Antibody Fv designs against a Fervidobacterium thailandense transposase domain

The target is the transposase IS110-like N-terminal domain-containing protein from Fervidobacterium thailandense.

Target sequence: MLFVGVDISTTKFDVAVINQQFKFITSKSFPFNSDGFSEFITFLKKFNEPLTIAMEASGSFTLNLFEFLNEHNFNVFILHPSSLFRQKAFHPKIKN

Starting Fv, with heavy (HC) and light (LC) chains each numbered sequentially: VH: EVQLVESGGGLMRPGGSLKLSCAASGFIVGSAHMSWVRQTPEKRLEWVAYISPGEGETYYADTEKGRFTISRDNAKNTLYLQLSSLKIEDTAMYYCVRIRYFFKEFKYWGQGTSVTVSS VL: DIKMTQSPSSMYASLGERVTFTCKASQDVSDILSWFQQRPGKSPKTLIYRAEYRLDGVPSRFSGSGSGQDYSLTISSLEYEDMGVYFCLQLKSAPLTFGGGTKLELK

Modelled complex:
């Protein structure tokens, strides 16, 4: 299983892929638009393992990408915002 | 693009107070991991304060305990650092930084604002 | 607190030379370590995160390595624009702590 973390900005989003031992595997950036969302799906499909995708809540930007990923049957979660100093697990509460 | 612009620095006497601002664009400051870092005249970098996204949990370096307050105004998309009881050793360039949580790194730095404390 | 020690505090090098900076942590930082470049009169710029990963736009002549407590940044062939001060930072645990920096000067 791989964990996929998403950091969202207004024009792009940055993706980090991390294994179960929390080792950094790879990263990629995508434009925050329909082309970038499609490129992200293609990128995700290259992995031969189950994926868990996580994003921190960021208002409507987070919801737009979250809904797109759910429509494409990815396992995606919105994390409760957290402190760097408290290091929350990848099994967060889902907010819908 | 992400931009961070600090302001509000100046020349102060010991015991004074000053409020630094960091205007952010390209992201929502209330949804980001934000920090202040300062650089002393000797060019040493020191972490000062951190505020978490969402509820805004705050953490401070021991040397600033009780004297500085990090805060933000999400409507203005602006981060603040309130400096109080200033000391000569607080003389530094103060930088606003955004941290990428999943990358564990300081990707975005502002240009800095200068604080000089002298008698 | 995790102390970060960089040595030497300054070094001289010629254009085209291979240059290596070192950073030692007082305890394991589990590769959660960044390298920064500060050119004269500029704010710091992140080069490397998680010990070995370059940010987009950072030239390939920069590489990071190491694990545990011992980390290195290497410039494979020094260029004029590489002059400045290089810092390491651990983000493993609070308080976040920087190394003292290494100033790189042209010979």
């Amino acid at each position: 299983m791989l964990f996929v973390g998403v950091d969202i900005s207004t024009t792009k989003f940055d993706v980090a892929v991390i294994n179960q031992q929390f080792k950094f595997i790879t990263s990629k950036s995508f434009p925050f638009n329909s082309d970038g969302f499609s490129e992200f799906i293609t990128f995700l499909k290259k992995f031969n393992e189950p994926l868990t995708i996580a994003m921190e809540a960021s208002g409507s930007f987070t919801l737009n990408l979250f809904e797109f990923l759910n429509e494409h049957n990815f396992n995606v979660f919105i994390l409760h915002p957290s402190s760097l100093f408290r290091q929350k697990a990848f099994h967060p509460k889902i907010k819908n | 693009e992400v931009q961070l612009v600090e302001s509000g620095g100046g020349l102060m006497r010991p015991g004074g107070s000053l409020k630094l601002s960091c205007a952010a664009s390209g992201f929502i400051v209330g949804s980001a991991h934000m920090s202040w870092v300062r650089q002393t005249p000797e060019k040493r970098l020191e972490w000062v304060a951190y505020i978490s996204p969402g509820e805004g949990e705050t953490y401070y370096a021991d040397t600033e305990k009780g004297r500085f307050t990090i805060s933000r105004d999400n409507a203005k998309n602006t981060l603040y650092l309130q400096l109080s009881s200033l000391k000569i050793e607080d003389t530094a360039m103060y930088y606003c930084v955004r941290i990428r949580y999943f990358f564990k790194e300081f990707k975005y730095w502002g240009q800095g604002t200068s604080v000089t404390v002298s008698s | 607190d995790i102390k970060m020690t960089q040595s030497p505090s300054s070094m001289y090098a010629s254009l085209g030379e291979r240059v290596t900076f070192t950073c030692k942590a007082s305890q394991d930082v589990s590769d959660i370590l960044s390298w920064f470049q500060q050119r004269p009169g500029k704010s710091p710029k992140t080069l490397i995160y998680r010990a070995e990963y370059r940010l987009d736009g950072v030239p390939s002549r920069f590489s990071g390595s190491g694990s545990g407590q011992d980390y290195s940044l290497t410039i494979s062939s020094l260029e004029y624009e590489d002059m400045g001060v290089y810092f390491c930072l651990q983000l493993k645990s609070a308080p976040l702590t920087f190394g003292g920096g290494t100033k790189l000067e042209l010979k």

All structures and binding outcomes here are computational predictions, not experimental measurements.

The first mutant combines HC Y50E, HC F102Q and LC Y49T, and is predicted to bind far worse than the starting design, which remains the template. In the template, HC Y50 lies against target S83, L84 and F85, HC F102 against target G5, V6, L79 and F90, and LC Y49 against target F24. The mutant has no reliable pose. Replacing aromatic rings with polar groups probably sacrifices hydrophobic packing, though no single change can be blamed.

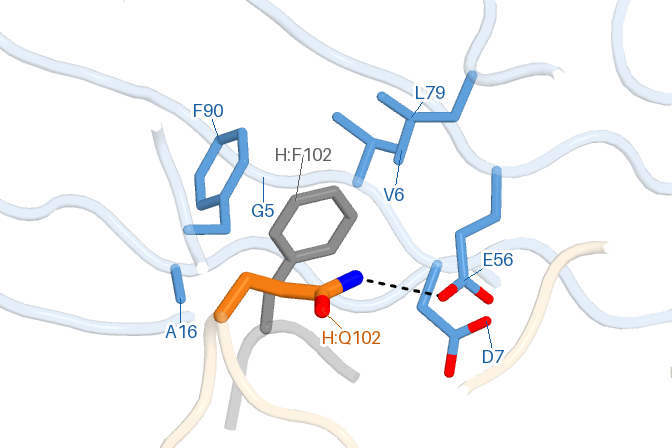
HC F102Q near target G5, V6, L79 and F90, with the old side chain gray, the new one orange and the target's residues blue. The close-ups each come from a single predicted structure, whose polar contacts are dashed; a bond that most other predictions lack is treated as absent in the text.

HC Y101K, in CDR-H3, binds better in the model. The tyrosine packs against target E56 and L84. Lysine keeps that packing and adds a salt bridge to E56, a hydrogen bond to S82 and a backbone hydrogen bond to D7. A long aliphatic stem with a positive tip seems to suit this mixed hydrophobic and acidic site, even though HC K107 loses its salt bridge to target D14. This mutant becomes the template.

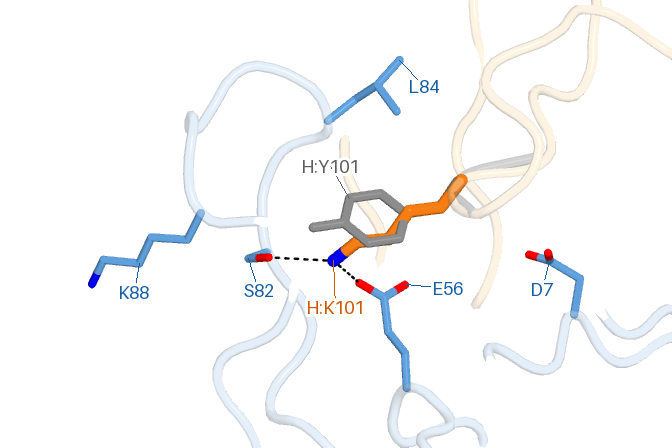
HC Y101K with target D7, E56, S82 and L84.

The predicted effect of HC P53Y with LC R50F is detrimental. HC P53 normally rests on target P81, and LC R50 on target F24. The mutant cannot be placed with confidence, so its contacts offer no explanation, and both changes are dropped.

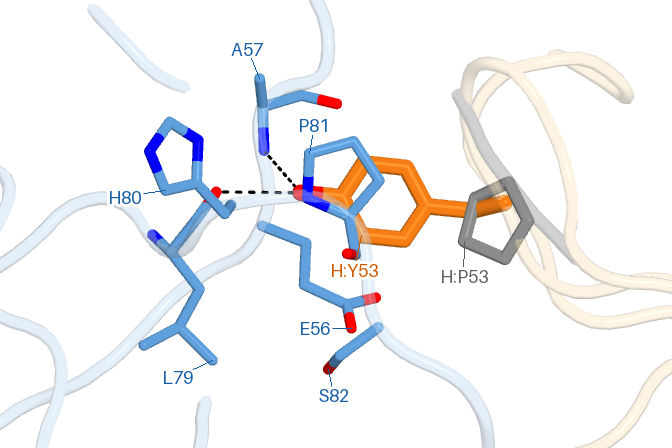
HC P53Y beside target H80, P81 and S82.

HC G26E with HC Y50F shows poorer computed binding. HC E26 keeps the glycine's backbone hydrogen bonding to target T10. HC F50, lacking a hydroxyl, loses the hydrogen bond to the target L84 backbone and the packing on S83 and F85, touching only L84. HC Y59 also leaves F85. The visible losses point toward Y50F, although it is not tested alone.

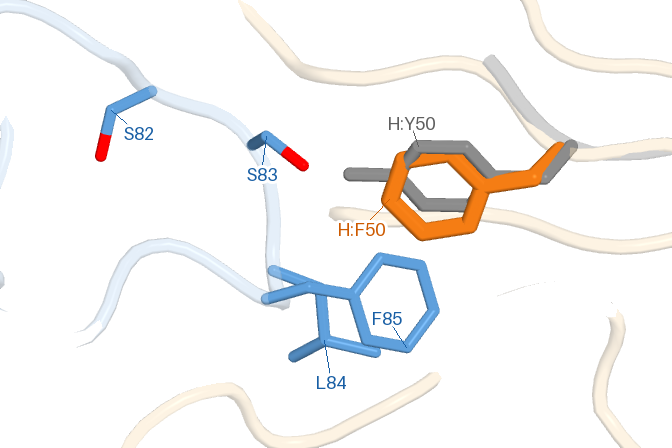
HC Y50F with target S83, L84 and F85.

According to the prediction, LC R50W with LC A94H binds worse than the template. LC position 50 still packs on target F24, and LC position 94 on target F85. The new rings find no additional partners, and the contacts do not explain the decline.

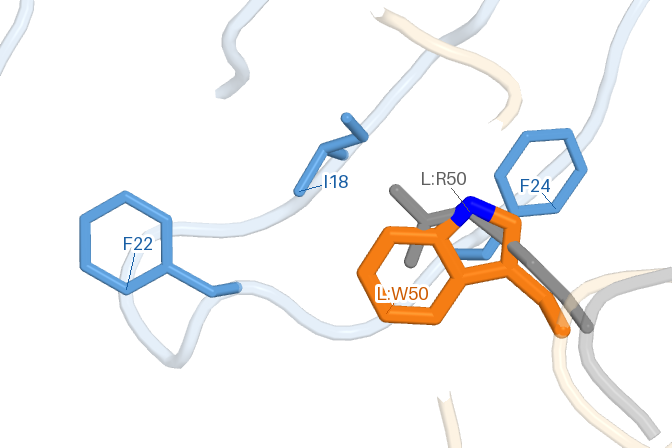
LC R50W near target I18, F22 and F24.

HC F102K is expected to bind far worse. The phenylalanine covers target G5 and V6, on a strand, along with F90, whereas the lysine mutant has no dependable pose. This lone change suggests that the nonpolar patch needs a hydrophobic partner and tolerates a charge poorly, in keeping with the earlier mutant containing HC F102Q.

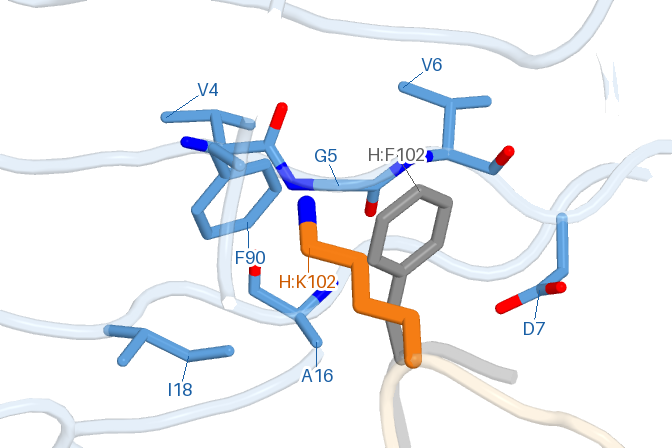
HC F102K laid onto the template's pose, near target G5, V6 and F90.

Pairing HC Y50F with HC G54S has an unfavorable effect on modelled binding. HC F50 again keeps only its packing on target L84, while HC S54, like the glycine, just grazes target P81. HC E57 loses its salt bridge to target R86, and HC Y59 its contact with S83. The recurring losses suggest that the tyrosine hydroxyl helps seat CDR-H2 on this loop.

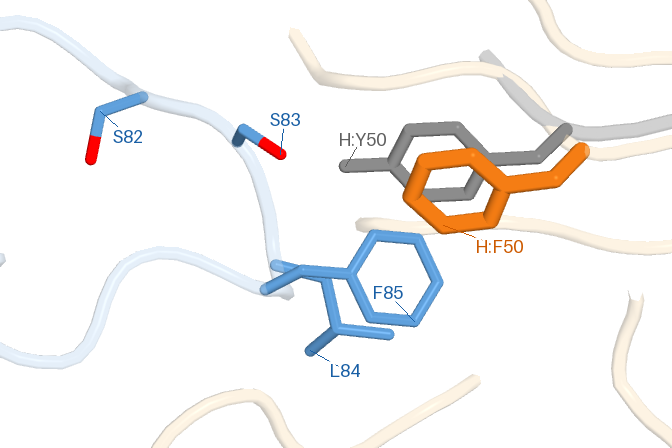
HC Y50F against the target loop from S82 to F85.

The mutant with HC F27L, LC Y53F and LC L96P shows better predicted binding. LC F53 gives up the tyrosine's hydrogen bond to the target F24 backbone but packs on both F24 and I25, a plausible fit for a purely hydrophobic ring. LC P96 stays on target F85. HC L27 only brushes target T10, having left S9, while HC I28 gains packing on T10. HC K104 loses a hydrogen bond to the target L84 backbone. The credit cannot be divided, and all three changes enter the template.

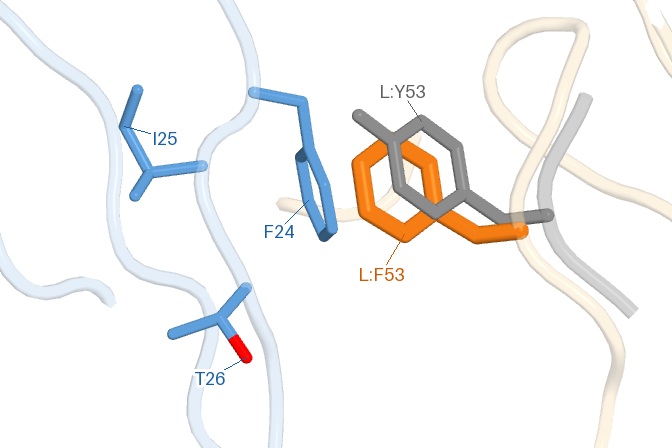
LC Y53F with target F24, I25 and T26.

HC P53G, HC G54S and HC K104R together are predicted to bind worse. Glycine gives up the proline's packing on target P81, and HC S54 only skims A57 and P81. HC R104 packs on target L84 and hydrogen-bonds to its backbone, and HC E55 picks up P81. However, HC H33 loses L84 and HC R98 loses its hydrogen bond to target S9. Removing the rigid proline may loosen CDR-H2.

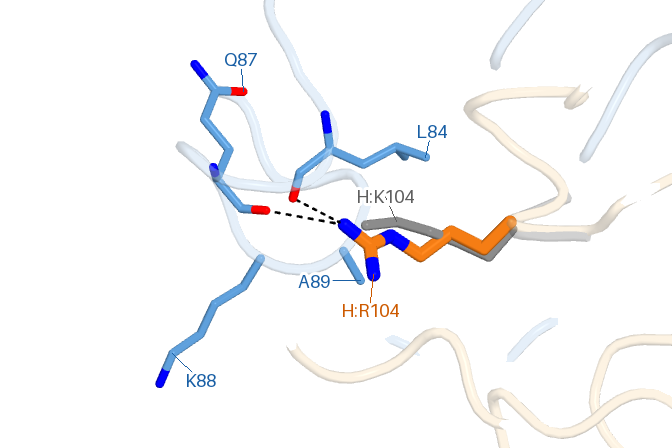
HC K104R near target L84, Q87, K88 and A89.

HC K101N with LC D31E and LC A94I also binds worse in the model. Asparagine hydrogen-bonds to target E56 and keeps the packing, but loses the salt bridge and the hydrogen bonds to S82 and D7. LC position 31 has no lasting target contact either way, and LC I94 stays on target F85. HC R98 and HC K107 gain salt bridges to target D7 and D14, respectively, which apparently do not compensate. Losing the lysine's charge and reach is a likely, but not isolated, cause.

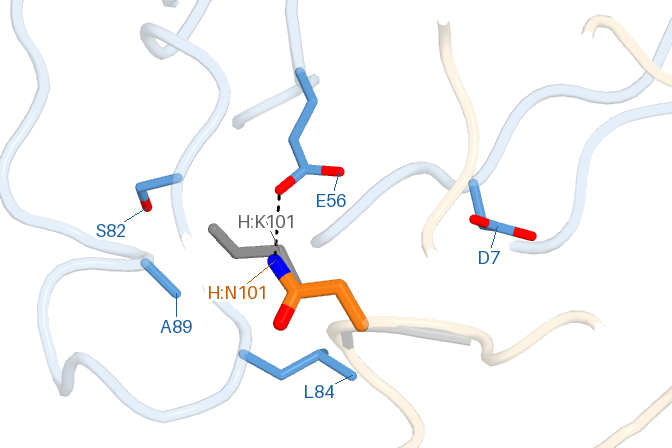
HC K101N with target D7, E56, S82 and L84.

The computed effect of HC Y59G, LC R50N and LC F53I is strongly detrimental. Glycine removes the HC Y59 packing on target S83 and F85. HC W47 and HC Y50 also lose F85, and HC Y50 loses its hydrogen bond to L84. LC N50 and LC I53 still touch target F24, but the I25 contact is gone. Despite new polar contacts elsewhere, dismantling the aromatic cluster around F85 probably costs too much.

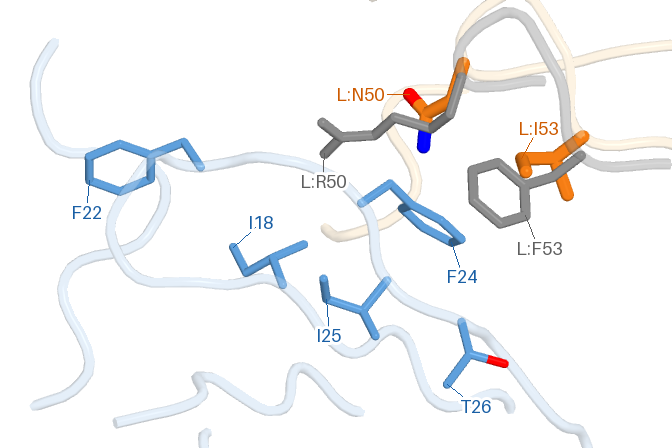
LC F53I and LC R50N near target F22, F24 and I25.

HC S31D with LC L55D shows improved predicted binding. In CDR-H1, the aspartate keeps the serine's packing on target S58 and adds a hydrogen bond to it, as suits a good acceptor beside a serine. LC position 55 has no stable target contact before or after. The new bond is the visible gain, though an indirect contribution from LC D55 is possible. Both changes join the template.

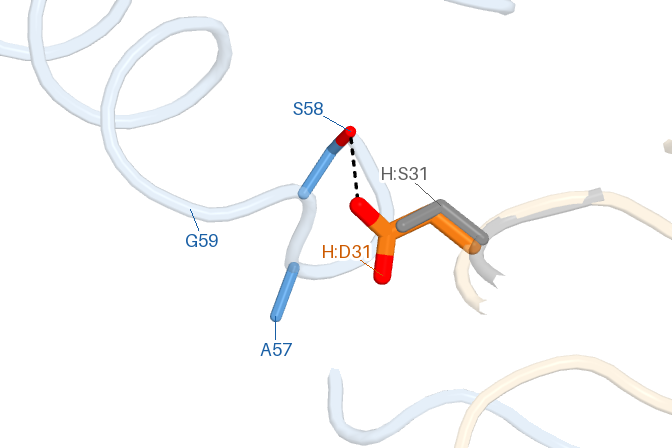
HC S31D with target A57, S58 and G59.

According to the prediction, HC G54S alone binds about as well as the template. Serine packs on target P81, which glycine only grazes, but the added contact seems to matter little. The template is unchanged.

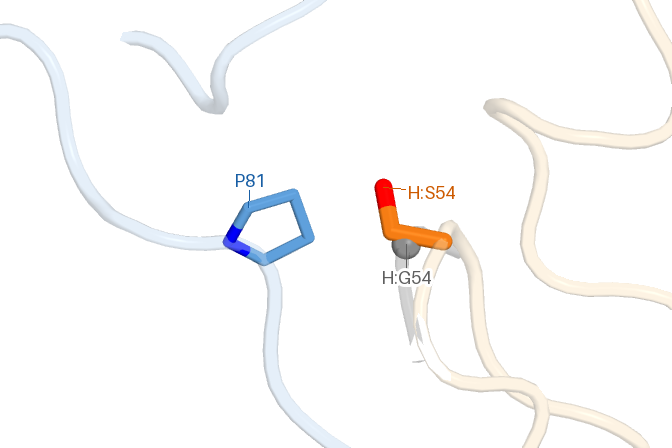
HC G54S beside target P81.

HC K101L with LC R50Q and LC F53L is expected to bind far worse. No trustworthy pose emerges. Leucine cannot supply the HC K101 salt bridge to target E56 or its hydrogen bond to S82, and the LC changes replace side chains that cover target F24 and I25. Either site could be responsible.

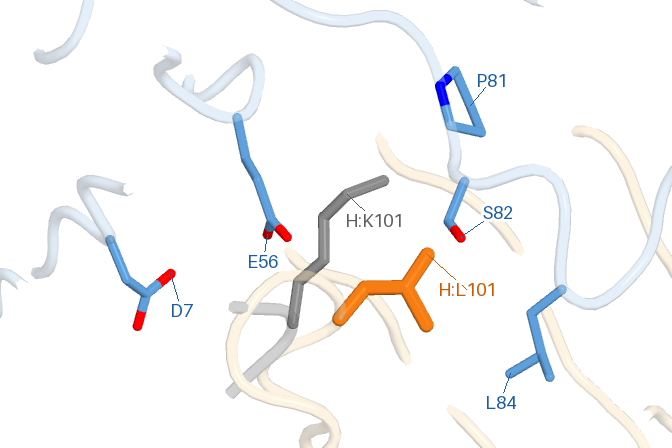
HC K101L near target D7, E56, S82 and L84.

The modelled effect of HC G54S with HC K104R is roughly neutral, so neither is kept. HC S54 packs on target P81. HC R104 hydrogen-bonds to the target L84 backbone and packs on F90, where the lysine has no lasting contact. Since this pair is tolerated here, HC P53G is the likelier cause of the earlier decline, although the templates differ.

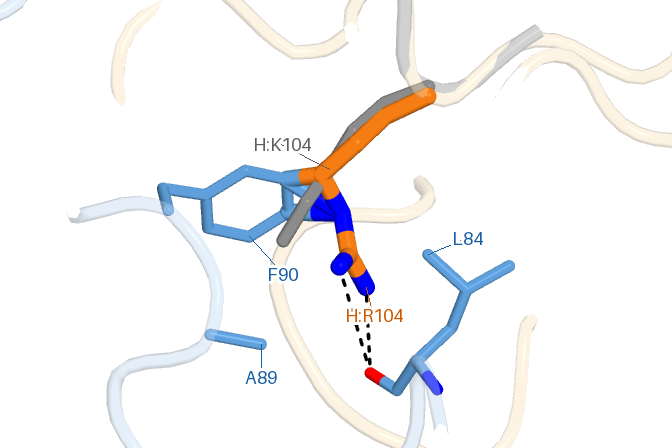
HC K104R with target L84, A89 and F90.

The best design carries HC F27L, S31D and Y101K, plus LC Y53F, L55D and L96P. It has a confidently modelled interface and is predicted to bind far better than the start.

Final sequence: VH: EVQLVESGGGLMRPGGSLKLSCAASGLIVGDAHMSWVRQTPEKRLEWVAYISPGEGETYYADTEKGRFTISRDNAKNTLYLQLSSLKIEDTAMYYCVRIRKFFKEFKYWGQGTSVTVSS VL: DIKMTQSPSSMYASLGERVTFTCKASQDVSDILSWFQQRPGKSPKTLIYRAEFRDDGVPSRFSGSGSGQDYSLTISSLEYEDMGVYFCLQLKSAPPTFGGGTKLELK

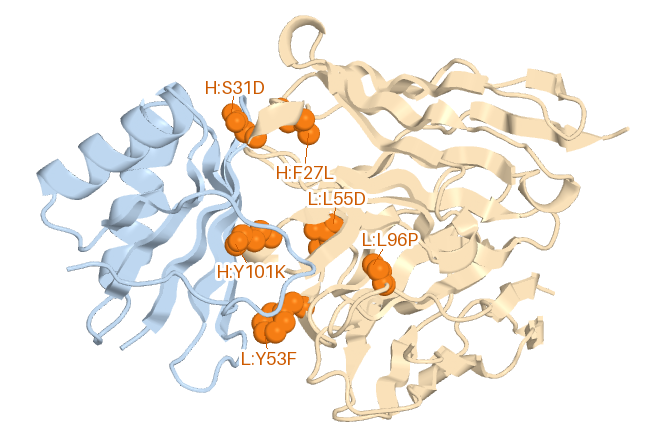
The final complex, with the target pale blue, the binder pale orange and side chains that differ from the start as orange spheres.

The predictions favor a CDR-H3 that matches the target's alternating chemistry: lysine at HC 101 for target E56 and S82, phenylalanine at HC 102 for G5 and V6, and the retained HC R100 for D14 and HC F103 for V15, A16 and F24. These give way to aromatic contacts on the target's S83 to F85 loop, from HC W47, Y50 with its hydroxyl, and Y59, with HC P53 on nearby P81. Target F24 is covered by LC Y49, R50 and F53. The best design also places an acceptor at HC 31 for target S58, though its benefit is not isolated.

The predictions argue most directly against a positive charge at HC 102. Evidence from combined changes also disfavors neutral replacements for HC K101, stripping the rings or hydroxyl around target F85, and replacing HC P53 or LC R50. Extra contacts from HC 54 and 104 bring no clear predicted gain.